# Reading a nanobody's interface with ribosomal protein bL21

The target is bL21, a protein of the bacterial large ribosomal subunit. The site is a patch of strands with a neighbouring loop, and the binder is a 123-residue nanobody.

Target: MYAVVRTGGQQYRVSTGDTITVKRLEAEVGAEVELSDILLIAGGDAGPQIGAPVVDGAVVRARVDSHQKGDKRETFKYIRRHRSRVRRGFRPSETTLTITAVEA

Starting nanobody: QVQLQESGGGLVQAGGSLRLSCAASGQGFRILAMGWFRQAPGKEREFVALIIFDLDSTYYADSVQGRFTISRDNAETTVYLQMNSLKPEDTAVYYCAALALPLRLGHLVKLYWGQGTQVTVSS

The two are predicted to dock like this:
Amino acid sequence: MYAVVRTGGQQYRVSTGDTITVKRLEAEVGAEVELSDILLIAGGDAGPQIGAPVVDGAVVRARVDSHQKGDKRETFKYIRRHRSRVRRGFRPSETTLTITAVEA
Amino acid sequence: QVQLQESGGGLVQAGGSLRLSCAASGQGFRILAMGWFRQAPGKEREFVALIIFDLDSTYYADSVQGRFTISRDNAETTVYLQMNSLKPEDTAVYYCAALALPLRLGHLVKLYWGQGTQVTVSS
Repeated sequence: MYAVVRTGGQQYRVSTGDTITVKRLEAEVGAEVELSDILLIAGGDAGPQIGAPVVDGAVVRARVDSHQKGDKRETFKYIRRHRSRVRRGFRPSETTLTITAVEA
Repeated sequence: QVQLQESGGGLVQAGGSLRLSCAASGQGFRILAMGWFRQAPGKEREFVALIIFDLDSTYYADSVQGRFTISRDNAETTVYLQMNSLKPEDTAVYYCAALALPLRLGHLVKLYWGQGTQVTVSS
């Protein structure tokens, strides 16, 4: 049994025991969170459940394993005087989750 | 990227049949599921039929069960919707949808939609 969940503008195929990395969520490491934006559940006893737009009554539970910054990326910005450029590093904020349950 | 090409829509009398096709193309992905949705004027888009490739399973909305059959071509990523015993309430724009997993991205999936094809069932 698996679910397709949407979080942070992205969609993920998940089963119990999977580890995924998503856009930063506001929960403490070790906390359990519910992912409620479920588009599809497949492989369950009742057949598939299709979102319209989301699957009502379904729950995906996950444990927050860590928060981190993603890989460093470079940006730069023109400074109009002297035509110089200032480089700025930035790293996207991420949350790593372990899926603990897919409940249909 | 996934590209979806739909065909087979048209005008048909009640009790008649139509067959819709949706061909998925592109590289660097695996399709997990394909399906059909429909939208009648003034109504929300509703589910019609789904085929889940890795489970080799098909599923239908109650309103079409026993009348519509979804199938696929194993040689190409093409999905068909055979629509029998058509009724005026089946009149809608039919959209193909595909759920695809980019081969490099682990659990990340993307949902793609076709442009839609009109099906009109006259009394």

Every structure and binding outcome here is predicted, and none has been measured. Numbering runs sequentially along each chain rather than following an antibody scheme. Changes are always to the binder, and each trial builds on and is compared with the best design so far, the incumbent.

## The strand edge and the loop

Initially, the binder's CDR3 pairs its backbone with target Q11 and R13, while CDR2 and the framework meet the target's loop around P48 and I50.

Trial 1 makes L108G and V109A in CDR3. L108 lies against target Q10 and Y12, while V109 touches target Q11 and Y12 and shares a backbone hydrogen bond with Q11. Binding is predicted to be severely impaired. No reliable pose emerges, perhaps because smaller side chains and a flexible glycine leave the strand pairing unsupported.

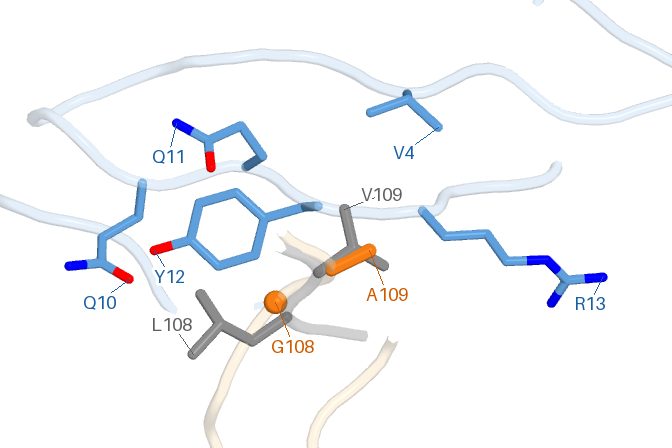
L108G and V109A, overlaid on the earlier pose near target Q10, Q11 and Y12, with old side chains gray, new ones orange and target residues blue. Only one of the repeated predictions is pictured each time, with dashes for its possible hydrogen bonds; some don't hold up in repeat predictions, and the text doesn't count them.

Trial 2 tries D54S and Y59F in CDR2. D54 forms a salt bridge with target R13, and Y59 rests on target G47 and P48. The modelled variant engages the target far less strongly than the incumbent. Its placement is uncertain, so the effects of removing a charge and a hydroxyl cannot be separated.

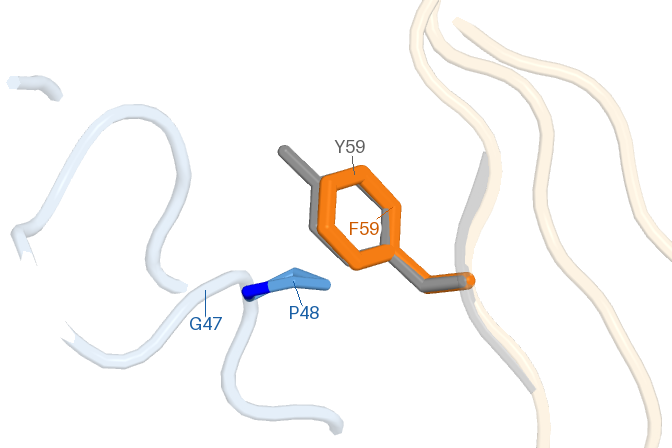
Y59F, overlaid on the earlier pose beside target G47 and P48.

## The face of the strands

Trial 3 brings L32W in CDR1 and I52F in CDR2. L32 touches target R13, and I52 only grazes target Y2, A42 and P48. With both in place, predicted binding is much stronger, and this becomes the incumbent.

W32 spreads over target Y2, V4 and R13 and hydrogen-bonds to Y2, while F52 settles against target L40, A42 and P48. Elsewhere, binder D54 gains a hydrogen bond to target Y2, binder L101 reaches target R13, and binder V109 reaches target V4. The larger rings probably fill space over a mostly nonpolar surface, though their individual shares are unknown.

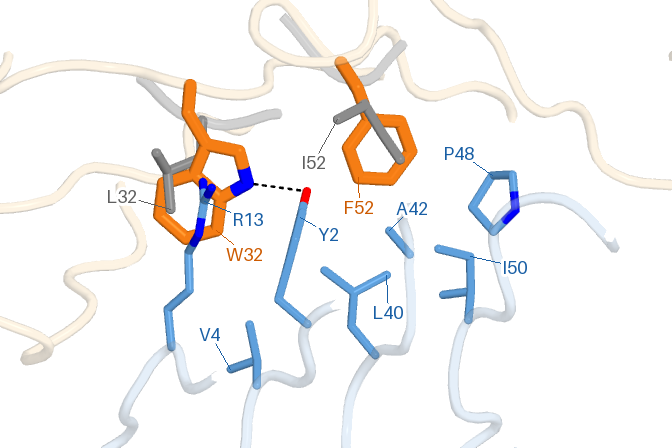
L32W and I52F among target Y2, V4, R13, L40, A42 and P48.

Trial 4 adds two hydroxyls with F29Y and F52Y. F29, in CDR1, has no lasting target contact, while F52 sits on target L40, A42 and P48. The pair is likely very detrimental to predicted binding. No dependable pose results. Burying a hydroxyl at 52 could be costly, but F29Y may also matter.

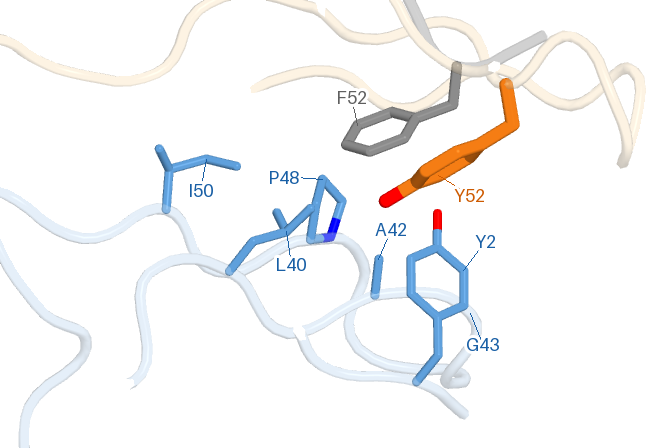
F52Y near target L40, A42 and P48.

## Where CDR2 meets the target

Trial 5 makes T58A and Y59N. T58 has no regular partner on the target, and Y59 now leans on target P48 and I50. The computed verdict is probably a neutral change, and the incumbent stays.

N59 keeps both contacts and hydrogen-bonds to the backbone of target P48, while A58 remains uninvolved. Binder W32 and F52 gain target L40 and I50 respectively, but W32 loses its hydrogen bond. Position 59 apparently does not need a ring.

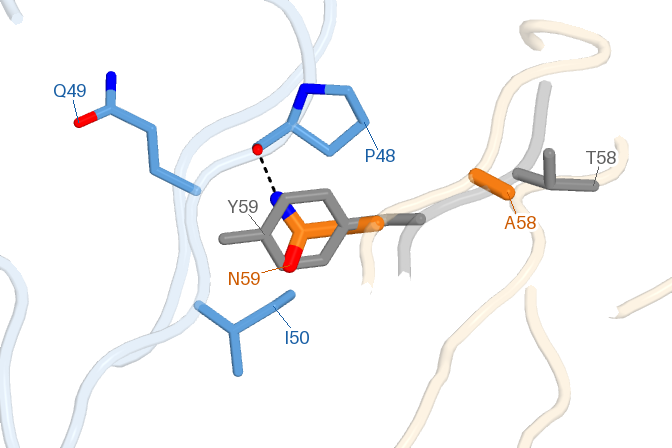
T58A and Y59N by target P48, Q49 and I50.

Trial 6 combines R30E and D54Y. R30, in CDR1, lies near the like-charged target R13, and D54 bonds to target Y2 and R13. Predicted affinity falls sharply. There is no trustworthy pose: any benefit from reversing the charge at 30 may be outweighed by a bulky ring at 54.

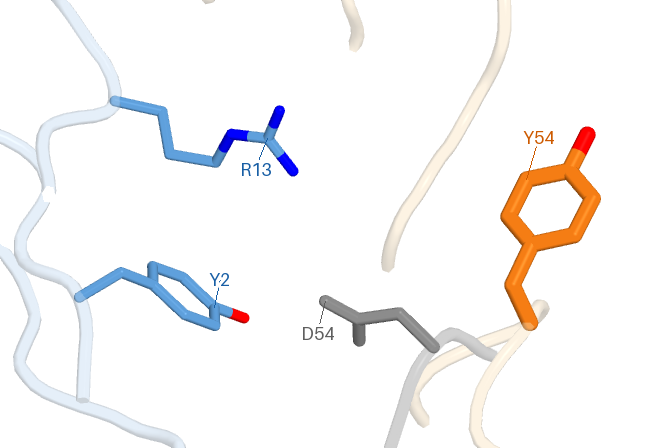
D54Y beside target Y2 and R13.

Trial 7 tests D54L and L108P, replacing the partner of target Y2 and R13 and the leucine on target Q10 and Y12. Modelled binding is heavily impaired, with no settled pose. Proline could distort the paired CDR3 backbone, and leucine may suit the polar surroundings of 54 poorly.

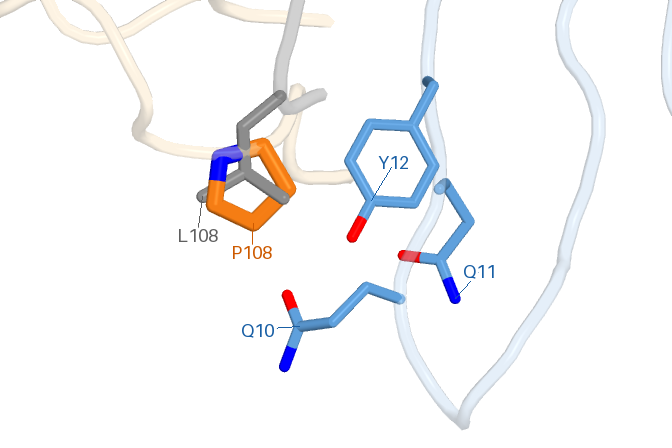
L108P, overlaid on the earlier pose near target Q10, Q11 and Y12.

Trial 8 makes L50S and D54G. Binder L50 just brushes target I50, while D54 holds target Y2 and R13. The variant is predicted to engage far less strongly than the incumbent. It finds no convincing placement, possibly because trimming both side chains loosens CDR2.

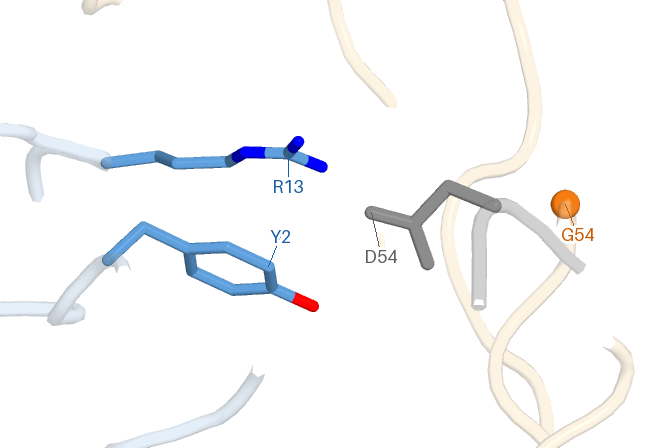
D54G, overlaid on the earlier pose beside target Y2 and R13.

Trial 9 introduces L55P and L108N. L55 covers target Y2, A42 and G43, and L108 covers target Q10 and Y12. With these in place, computed binding is much weaker and the pose is unresolved. Either leucine might be supplying important nonpolar packing.

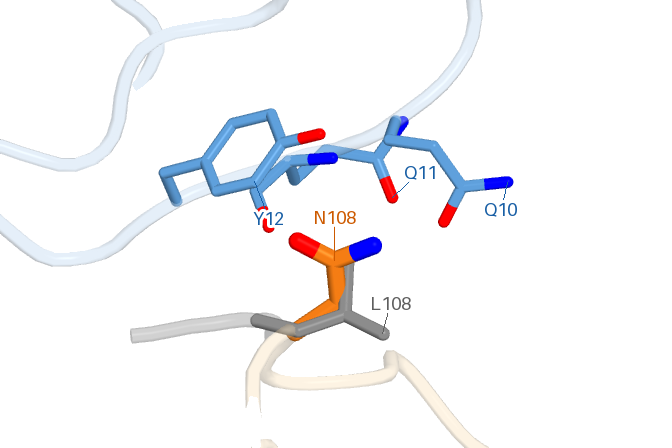
L108N, overlaid on the earlier pose near target Q10, Q11 and Y12.

Trial 10 changes neighbours with D54Y and L55V. D54 bonds to target Y2 and R13, and L55 contacts target Y2, A42 and G43. Together they are expected to be highly detrimental to binding. No firm pose appears. Tyrosine might crowd the site, or the shorter valine might not reach it.

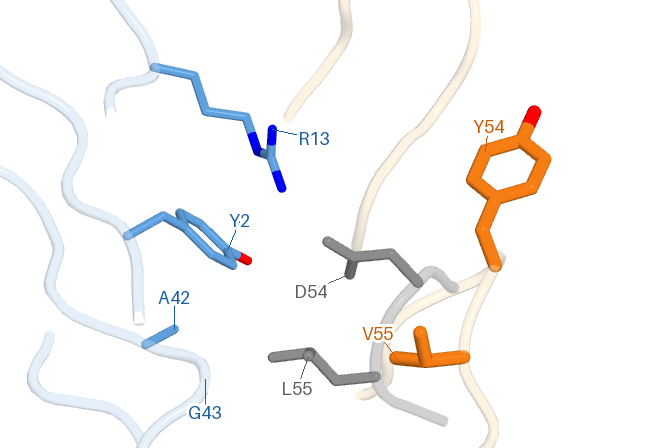
D54Y and L55V near target Y2, R13, A42 and G43.

Trial 11 pairs L55Y, at the leucine on target Y2, A42 and G43, with Y59D, at the tyrosine on target P48 and I50. The prediction: probably a far worse binder, with no credible pose. Unlike the asparagine tolerated earlier, aspartate cannot donate a side-chain hydrogen bond to a backbone carbonyl. Extra bulk at 55 is another possible cause.

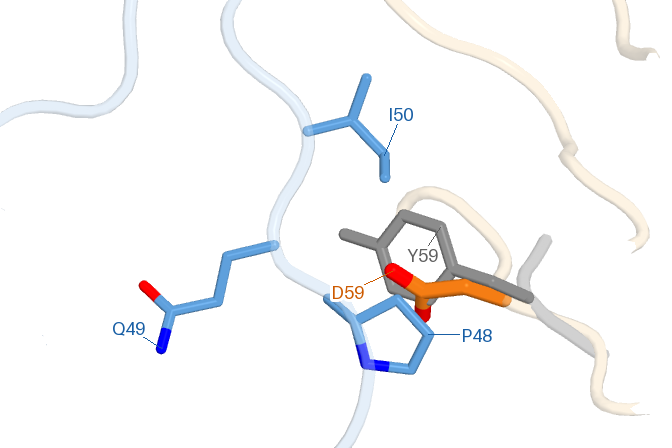
Y59D beside target P48, Q49 and I50.

Trial 12 tries L50Y and D54I, altering the binder's glancing contact with target I50 and its bonds to target Y2 and R13. Computed affinity drops steeply. The pose is again uncertain, and crowding at 50 is as plausible as a nonpolar mismatch at 54.

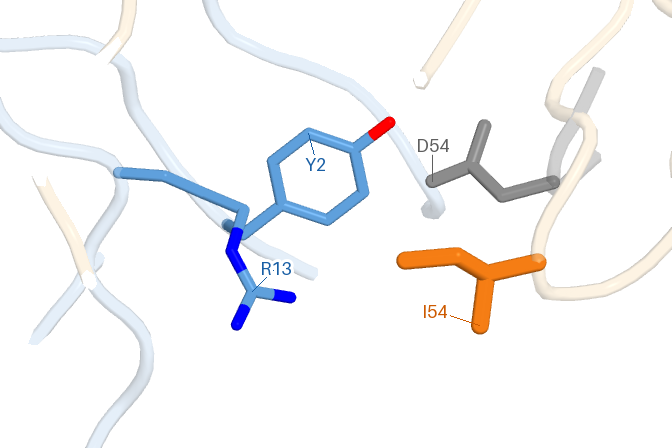
D54I beside target Y2 and R13.

## Around target Y2 and P48

Trial 13 makes W32L and L55E. W32 contacts target Y2, V4 and R13, with a hydrogen bond to Y2, and L55 touches target Y2, A42 and G43. Binding is predicted to be greatly impaired.

L32 retains only target R13, and E55 merely skims target A42 and G43. Binder D54 loses both bonds and L101 leaves target R13, although binder L50 and F52 now press on target I50. Uncovering target Y2 from both sides probably contributes.

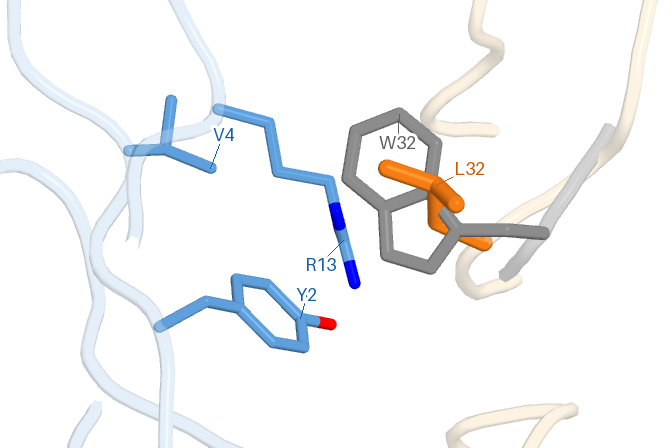
W32L near target Y2, V4 and R13.

Trial 14 combines D54S and Y59K. D54 bonds to target Y2 and R13, and Y59 rests on target P48 and I50. The modelled variant engages more strongly and becomes the incumbent.

S54 has no lasting contact, while K59 lies on target P48 and hydrogen-bonds to its backbone. Binder S57 also reaches P48. W32 adds target L40 and A42 but loses its hydrogen bond, and V109 leaves target V4. Closer packing may explain the gain. The salt bridge is dispensable here, even though D54S fared badly alongside Y59F in the starting design.

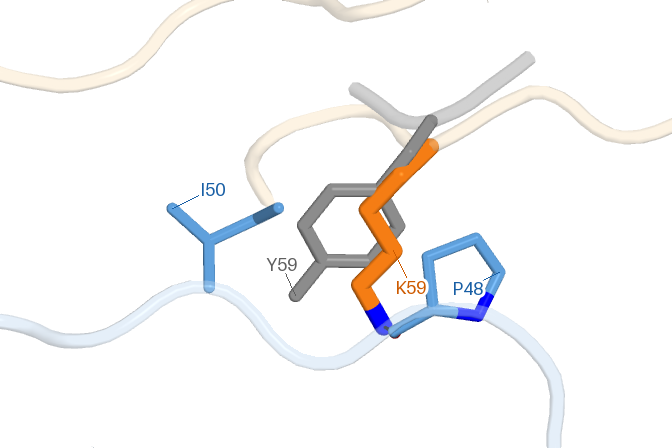
Y59K beside target P48 and I50.

## CDR3 and the interface margins

Trial 15 makes S57R and P102N. S57 touches target P48, while P102, in CDR3, has no persistent contact. With the pair in place, predicted binding is far weaker. No reliable pose forms. Arginine might crowd the target's loop, or removing proline might unsettle CDR3.

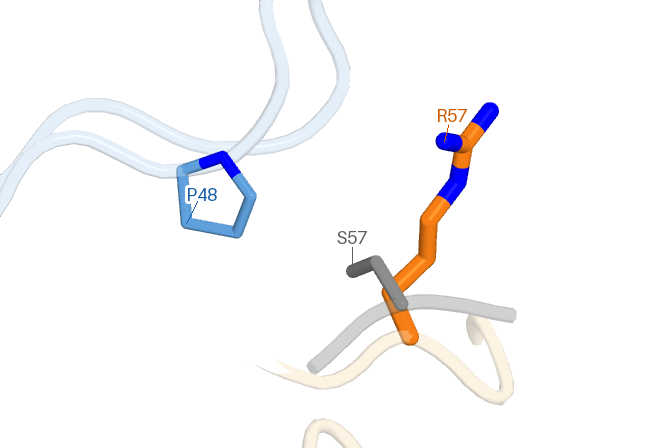
S57R, overlaid on the earlier pose beside target P48.

Trial 16 tests P102N and L105N, two CDR3 positions without steady target contacts. The combination is predicted to benefit binding and becomes the incumbent. Neither asparagine gains a lasting contact, and binder K110 loses a hydrogen bond to target Q10, so contacts do not explain the improvement. P102N's presence here casts suspicion on S57R in the previous trial.

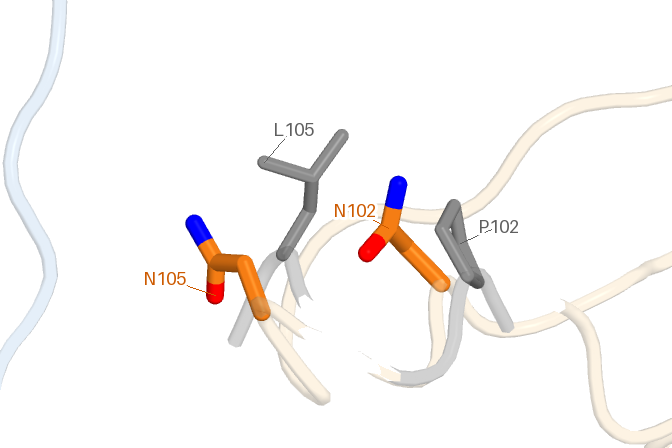
P102N and L105N, with no target residue close enough to be drawn.

Trial 17 makes L50Q and L101S. Binder L50 lightly touches target L40 and I50, and L101 lies against target R13. The computed verdict is probably a worse binder.

Q50 keeps the faint contacts, but S101 loses target R13. Binder G106 gains a backbone hydrogen bond to R13 and binder R30 is no longer near it, yet W32 slips off target Y2 and V4. The lost packing seems to outweigh those gains.

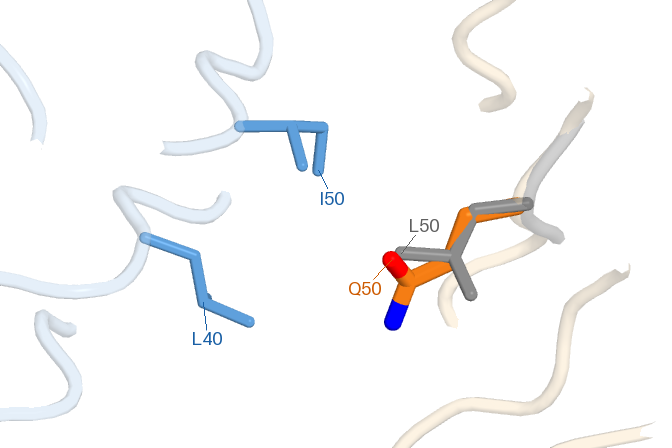
L50Q near target L40 and I50.

## What bL21 wants from a binder

The best design comes from trial 16 and carries L32W, I52F, D54S, Y59K, P102N and L105N. Its modelled interface is confident, and it is predicted to bind far better than the start.

Final nanobody: QVQLQESGGGLVQAGGSLRLSCAASGQGFRIWAMGWFRQAPGKEREFVALIFFSLDSTKYADSVQGRFTISRDNAETTVYLQMNSLKPEDTAVYYCAALALNLRNGHLVKLYWGQGTQVTVSS

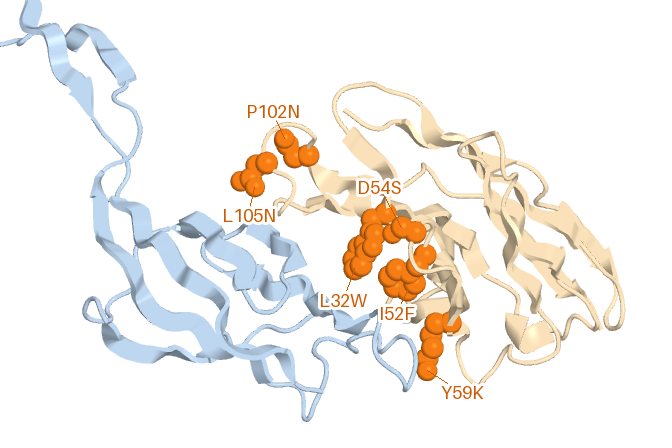
The final complex, with the target pale blue, the binder pale orange and side chains that differ from the start as orange spheres.

The predictions favor large aromatics at binder 32 and 52, covering target Y2, V4, R13, L40, A42 and P48. They favor leucine at 55 against target Y2 and A42, and at 101 against target R13. In CDR3, H107 and V109 pair with the backbone of target R13 and Q11, while L108 supplies nonpolar contact with target Q10 and Y12.

At the target's loop, the preferred binder has a small residue at 57, a hydrogen-bond donor such as lysine at 59, and framework F47 against target I50. Serine can serve at 54, and asparagines are accepted together at 102 and 105.

Every change came in a pair, so single culprits remain uncertain. Still, the predictions argue against shrinking 32, 108 or 109, putting proline at 55 or 108, placing bulky or greasy side chains at 54, and introducing acids at 55 or 59.